# Reshaping an antibody against RNA-free ribonuclease P

The starting design is an antibody Fv that lies across several helices of RNA-free ribonuclease P from Hyperthermus butylicus. All structures here, and the binding outcomes drawn from them, are computed rather than measured.

Target: MAEARLQRLLRVYVLDTSALTDTRLRSLLGSGSLDEAVRRFAELIASVRIAYGVEVYMPPTVYEEARRFLLSNGVTVQSFEALAAWITIKPPTRHEIRIPASIVRDYVEEVRARLARGLRVAEEHVRRAFEAGGLYAAETASREARREKLGAIIRGLRERYREATRHGMLDSVEDLDAVLLALEVRGVLVSNDEGVRRFAEALGVISIDPPKFISVLQGLLRHSKTGGVAREEAHSTS

Starting design: VH: EVQLLESGGGLVQPGGSLRLSCAASGFTFSDYAMSWVRQAPGKGLEWVSAIKGSGGYKYYADSVKGRFTISRDNSKNTLYLQMNSLRAEDTAVYYCARGRYDSLEYYFDYWGQGTLVTVSS VL: NFMLTQPHSVSESPGKTVTISCTRSSGDIADNYVQWYQQRPGSSPTTVIYEDNQRPSGVPDRFSGSIDSSSNSASLTISGLKTEDEADYYCQSYDYSDLVVFGGGTKLTVL

In silico complex, binder last:
């Protein structure tokens, strides 16, 4: 089991959306633009695929999310398609994947805690709205001023509710699909999201952040060109 | 009755390692989140790490990330803290603390007696 | 990250009432529950207030907790002070990143 997982570390990776949207991608690939960084990333993935059979996977849900992001941020269709040509798009086989009940219990406990935090945010904003109403009743504030104050309280509620319930949590089907696919193919998950990585690691999925992923691939290519044994280096760099 | 008994403290040089243990009894251990909380001599309380009932979900204070590893063995009703790359500022009494049933709400209803860790030359 | 600020010490006579404050530096005190712990010299902490204003079984009703959103603070109030209440008191809360923070502690002296 441990040996098989180390062999997968050499050969199989699964990307979540954060692996392609990480703001450090440009600097890590020595690029002046995001479009150039995507092309260099495509070249890196292609090279390790050709030299070592390294496979890079992505669920369709993650693929569509990443595509929308990159094209919206100045990446050309040509550059994105050059990258996508080297990534295997595969949905996880959700109905066949099993997750230990104890891990699901831990996840449910985390969800319950965040819901309780969200309820408290809502209760405090109801209190703020009541107090603000009392101040405006005691003053001759305009109806427009009252609407502006209420609007500010509601916007604050929405922002803080989202932070209380979603920040740093596995809270999307796209992120779940990346974890499930990594579990299914026994691959290394590439993600910079702490919530996604925590859930993956609870299931025994090895995860690394995008800078580490790029470093590992670059290291493999340096040893390929010198005749080194990439399997030995990957085994020692864990 | 609920009991939490820490052990494994002692004197260690900077850069060294120790493993702390907390033996739990009087409750269904695997149903509860557990934490380590430390207190430097003459100072206040500082949360260190937490682990959910299954032992899969783990949380760390920034001051110990990458150096400390929390774990649990539910078959032995024991919580662990592996401390590596110890520094002088890690000198403290380390308490084992129980979280609430069914939640990691960071409310500690039972505390152990503590075990002293001293990191000095 | 946030801090919880408590007065370093407070003192009061037996039979009187004392209030210990706990002010949150960032984020809203009311968004996350506040706990209060008592620690007598040489002893482990024990909970006297949880979830802002709840008392565990066995804690006397002269201990009470409250939240003040306008000052972004929590308070522990102890009425009918007894010499046995002399201890260090810590408030504790958390944030959306599951970060647990204790206040710096307040030494209560009963004169």

H: and L: mark the antibody's heavy and light chains, and unprefixed residues belong to the target. Numbering runs sequentially along each chain.

In CDR-H2, H:Tyr57 rests against Asp106, Arg198, Phe199 and Ala202, while H:Lys52 meets Asp106 and Glu110. The light chain faces an arginine-rich surface, where L:Asp28, L:Asp31, L:Asp52 and L:Asp98 form salt bridges. This design is the first running best.

## 1. H:S103V/L:G27K

Q: Does H:S103V/L:G27K compromise predicted binding?

A: No, it stays about level, and the running best is unchanged. Originally H:Ser103 grazes Glu109 and L:Gly27 has no lasting contact. The new design cannot be placed reliably on the target, so contacts offer no explanation.

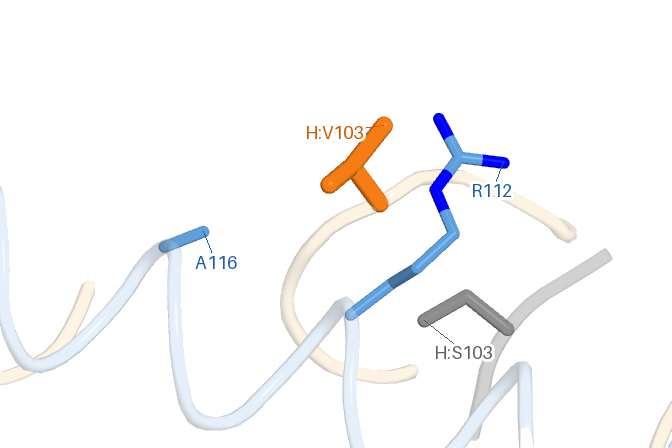
H:S103V near Arg112 and Ala116, with the old binder overlaid on the new pose, the old side chain gray, the new one orange and target residues blue. Here and below, any dashes link polar atoms that lie close in one sampled model; only those that persist from model to model count as bonds in the text.

## 2. H:Y57F/H:Y101E/H:S103V

Q: What is the binding outcome of H:Y57F/H:Y101E/H:S103V?

A: A large predicted improvement, and all three changes carry forward. H:Phe57 keeps the tyrosine's partners and adds Ile103. Shedding the hydroxyl plausibly suits the nonpolar patch formed by Ile103, Phe199 and Ala202. H:Glu101, like the tyrosine it replaces, only brushes Arg105, and H:Val103 skims Ala113 as well as Glu109. This design alone cannot divide the credit.

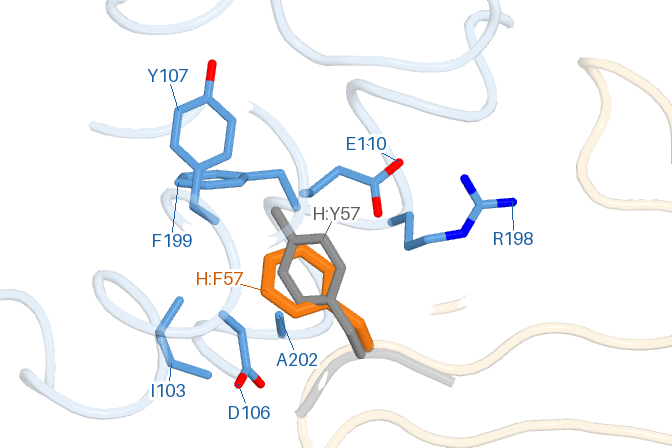
H:Y57F among Ile103, Asp106, Arg198, Phe199 and Ala202.

## 3. L:N32Q/L:Y33W/L:Y94A/L:Y96L

Q: Is L:N32Q/L:Y33W/L:Y94A/L:Y96L favourable or unfavourable for binding?

A: Neither; the prediction looks neutral, so none is kept. Where asparagine only grazed Arg120, L:Gln32 makes a backbone hydrogen bond to it and leans on Arg117. L:Trp33 retains the packing against Arg120, and L:Ala94 gives up a faint touch on Arg117. L:Leu96 still meets Glu163 and Ala164, adding a backbone hydrogen bond to Arg117. Largely preserved packing may explain the tolerance.

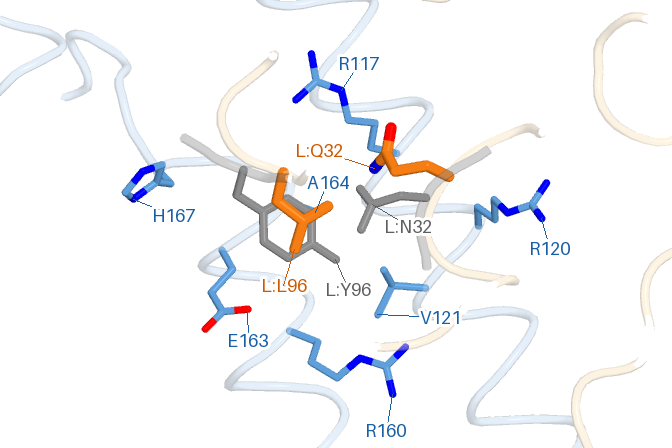
L:Y96L/L:N32Q beside Arg117, Arg120, Glu163 and Ala164.

## 4. H:G99H/H:R100S/H:D102G/H:L104R/H:E105D

Q: Does rewriting CDR-H3 with H:G99H/H:R100S/H:D102G/H:L104R/H:E105D compromise predicted binding?

A: It doesn't; it strengthens it, giving a new running best. H:Gly102 removes a carboxylate that sat near Asp106, which may relieve repulsion. H:Asp105 preserves the glutamate's salt bridge to Arg117. H:Arg104 loses the leucine's backbone hydrogen bond to Arg117, and positions H:99 and H:100 have no stable target contact before or after. Loop shape could also matter, but no change is tested alone.

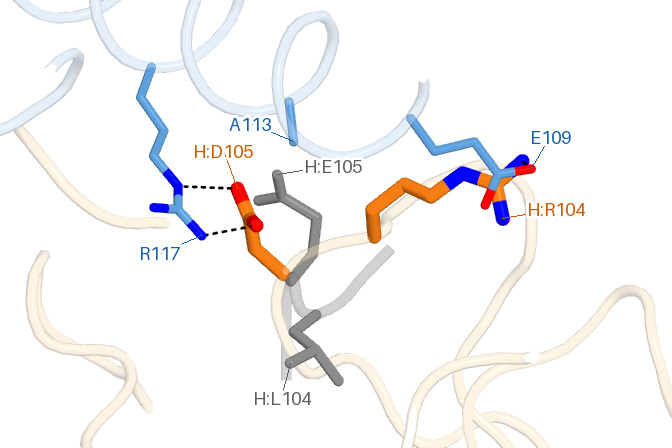
H:E105D/H:L104R with Glu109, Ala113 and Arg117.

## 5. H:G55N/H:F57W

Q: What happens to binding with H:G55N/H:F57W?

A: A predicted reduction, so the running best stands. H:Trp57 keeps the phenylalanine's partners and reaches Tyr107, while H:Asn55 trades a glancing contact with Asp106 for one with Glu201. Nearby, H:Lys52 stops packing against Asp106 and Glu110, and H:Ser54 against Ser102. The bulkier ring, or the loss of a flexible glycine, may displace the loop.

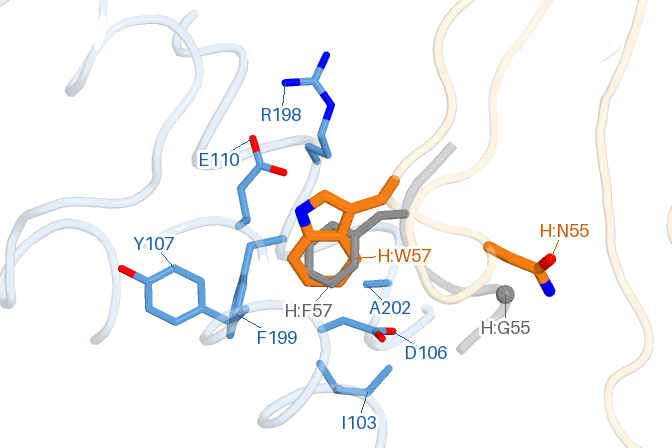
H:F57W/H:G55N near Ile103, Asp106, Tyr107 and Phe199.

## 6. H:F57Y/L:G27K

Q: Is H:F57Y/L:G27K favourable or unfavourable?

A: Unfavourable for predicted binding, and both changes are dropped. With the hydroxyl restored, H:Tyr57 loses Ile103, consistent with this patch preferring a plain ring. L:Lys27 gains a salt bridge to Glu163 that glycine cannot offer, but it also lies against positively charged Arg160, which may offset the attraction.

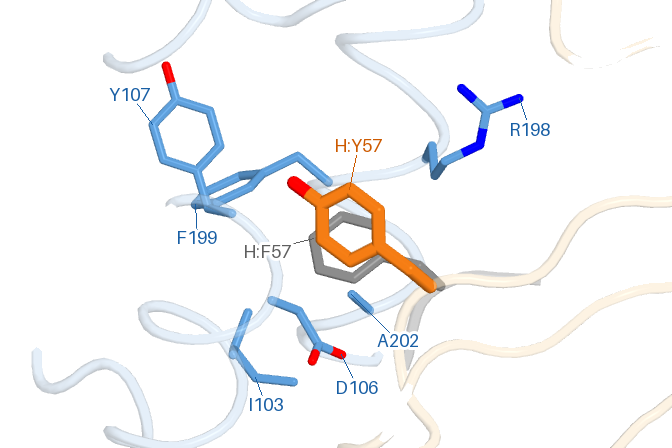
H:F57Y beside Ile103, Arg198, Phe199 and Ala202.

## 7. H:F57Y/L:D98E

Q: Does H:F57Y/L:D98E compromise binding?

A: Yes, modelled binding weakens, and neither change is kept. H:Tyr57 again lacks the Ile103 contact. The longer L:Glu98 bridges to Arg114 as well as Arg117, yet remains near negatively charged Glu110. Elsewhere, the salt bridges from H:Asp31 to Arg105 and from H:Lys52 to Glu110 disappear.

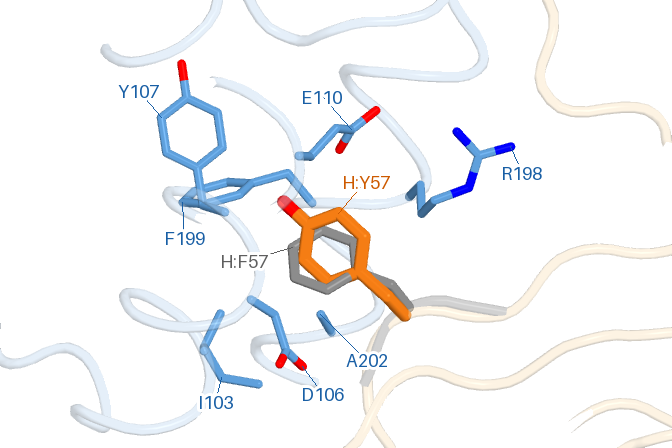
H:F57Y with Ile103, Asp106, Glu110 and Phe199.

## 8. H:K52H/H:R104N

Q: What is the binding outcome of H:K52H/H:R104N?

A: A computed decline, leaving the running best in place. H:His52 still touches Asp106 and Glu110, but a hydrogen bond replaces the salt bridge to Glu110. Histidine is mostly uncharged and probably suits this acidic pair less well. H:Asn104 gains a backbone hydrogen bond to Arg117 where arginine had no steady partner, while H:Phe57 slips from Ile103 to Tyr107.

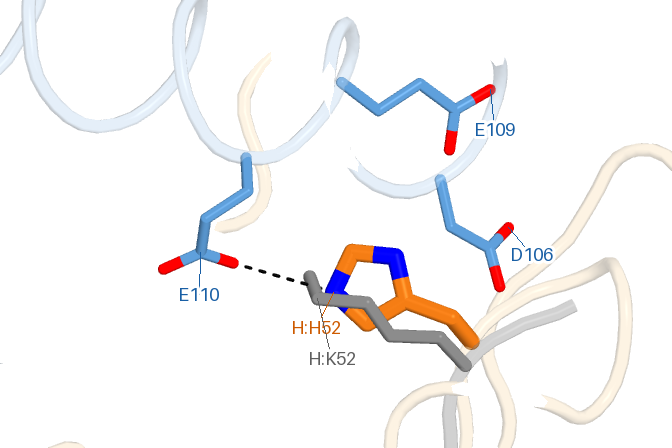
H:K52H facing Asp106, Glu109 and Glu110.

## 9. H:F57Y/L:Y96W

Q: Is H:F57Y/L:Y96W favourable or unfavourable for binding?

A: Unfavourable in the prediction, so it is set aside. L:Trp96 keeps Arg117, Glu163 and Ala164, adding Val121, Arg160 and a backbone hydrogen bond to Arg114. H:Tyr57 picks up Tyr107 and Glu110 but loses Ile103. Three designs restoring this tyrosine have now fallen behind with different companions, making it the likely cause.

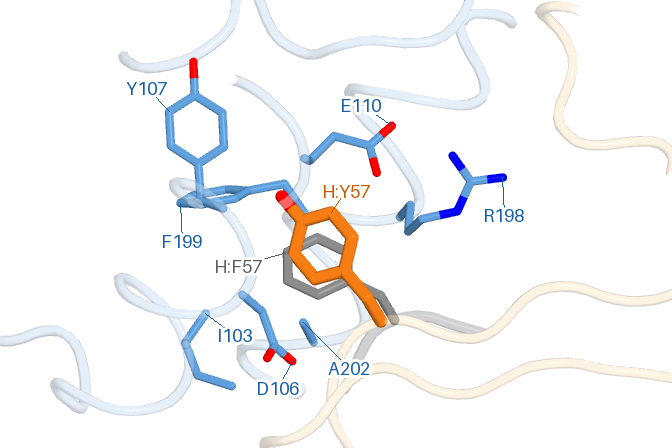
H:F57Y among Ile103, Tyr107, Glu110 and Phe199.

## 10. L:G27K/L:V100W

Q: Does L:G27K/L:V100W compromise binding?

A: No, predicted binding strengthens slightly, and both changes join the running best. Unlike glycine, L:Lys27 reaches the target, lying along Arg160 and pairing with Glu163. Neither valine nor tryptophan at L:100 holds a target contact, so any effect there is presumably indirect. Elsewhere, L:Asp31 gains a salt bridge to Arg128, while H:Asp105 loses its bridge to Arg117.

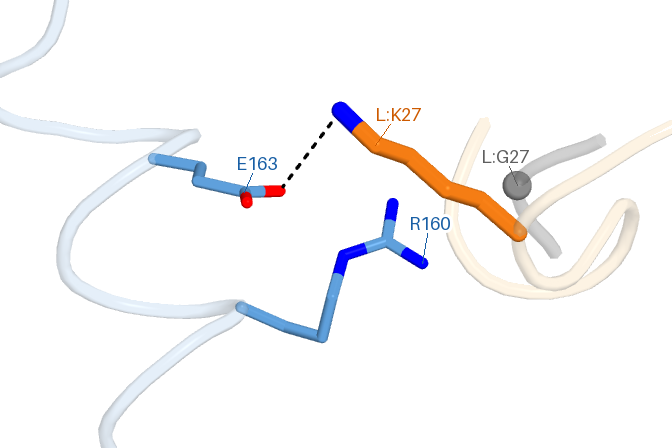
L:G27K beside Arg160 and Glu163.

## 11. H:K58W

Q: What does H:K58W do to binding?

A: It causes a large predicted reduction, so lysine stays. H:Trp58 retains the backbone hydrogen bond to Arg198 and adds packing against Glu201. However, packing is lost between H:Lys52 and Glu110, L:Tyr96 and Ala164, and L:Ser97 and His167. The big ring may shift the whole antibody, and removing a positive charge near Glu201 may also cost something.

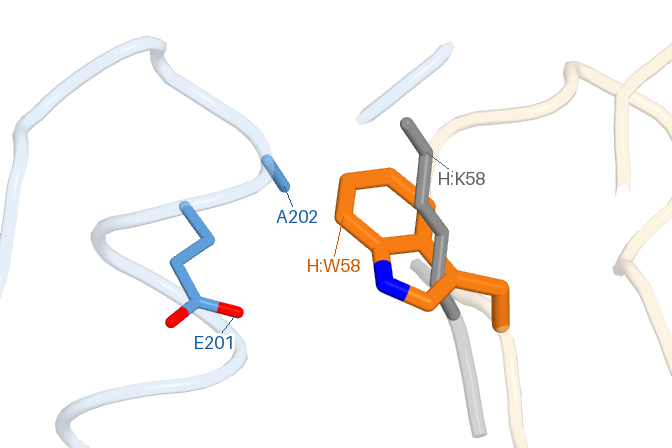
H:K58W next to Glu201 and Ala202.

## 12. L:W100V

Q: Is L:W100V favourable or unfavourable?

A: Unfavourable for computed binding, so tryptophan remains. Neither side chain has a lasting target contact, yet with valine, H:Val103 leaves Arg112 and Ala113, and H:Lys58 loses its bond to Arg198, although H:Arg104 now pairs with Glu109. This lone change isolates a contribution from L:Trp100, which perhaps supports the neighbouring heavy-chain loops.

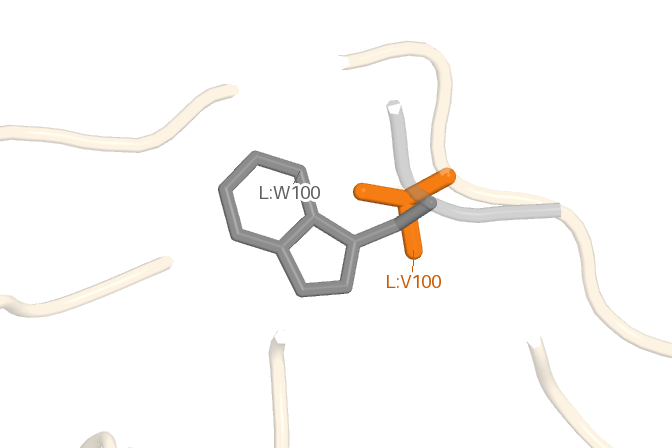
L:W100V, with no target residue near enough to show.

## 13. H:R104P/L:W100V

Q: Does H:R104P/L:W100V compromise binding?

A: No, predicted binding is about the same, and the running best holds. H:Pro104 settles against Ala116, where arginine had no stable contact, and H:Asp105 regains its salt bridge to Arg117. Position L:100 stays off the target. Since L:W100V alone does worse, the proline appears to compensate.

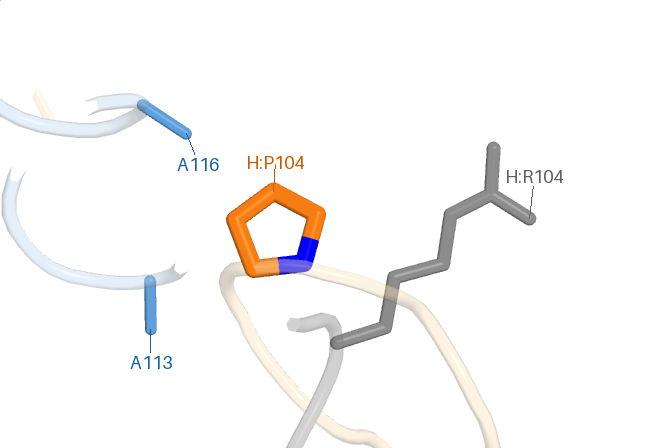
H:R104P near Ala113 and Ala116.

## 14. H:S100P/L:W100V

Q: What is the binding outcome of H:S100P/L:W100V?

A: Probably a reduction in predicted binding, and neither change is adopted. Neither position engages the target steadily before or after, so direct contacts do not explain it. Losing L:Trp100 may be enough, leaving the proline's own effect unclear.

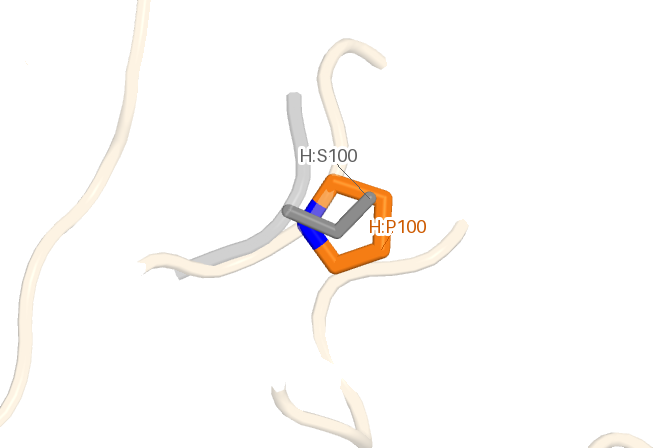
H:S100P, with no target residue near enough to show.

## The overall best and its lessons

Design 10 is the overall best, with predicted binding far better than at the start. It combines the changes from designs 2, 4 and 10.

Final design: VH: EVQLLESGGGLVQPGGSLRLSCAASGFTFSDYAMSWVRQAPGKGLEWVSAIKGSGGFKYYADSVKGRFTISRDNSKNTLYLQMNSLRAEDTAVYYCARHSEGVRDYYFDYWGQGTLVTVSS VL: NFMLTQPHSVSESPGKTVTISCTRSSKDIADNYVQWYQQRPGSSPTTVIYEDNQRPSGVPDRFSGSIDSSSNSASLTISGLKTEDEADYYCQSYDYSDLWVFGGGTKLTVL

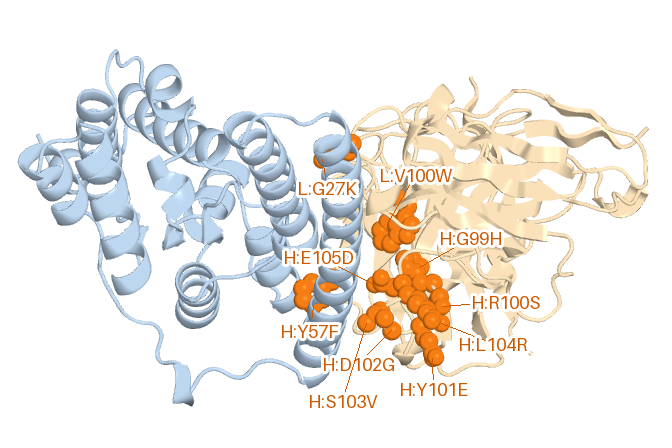
The final complex, with the target pale blue, the binder pale orange and side chains that differ from the start as orange spheres.

The predictions favour phenylalanine at H:57, set against Ile103, Phe199 and Ala202, with lysine at H:52 for Glu110 and lysine retained at H:58. On the light chain, aspartates at L:28, L:31 and L:52 match the charges of Arg128, Arg160 and Arg120. Tyrosines at L:33 and L:96 supply packing, though tryptophan and leucine, respectively, seem tolerated. Tryptophan at L:100 appears to help indirectly, and CDR-H3 may do better without an acid near Asp106.

The predictions argue most strongly against tryptophan at H:58. Designs with tyrosine or tryptophan at H:57, or histidine at H:52, also fall behind, though always alongside other changes. Extra contacts from a larger side chain are no guarantee of better predicted binding, particularly when established contacts elsewhere give way.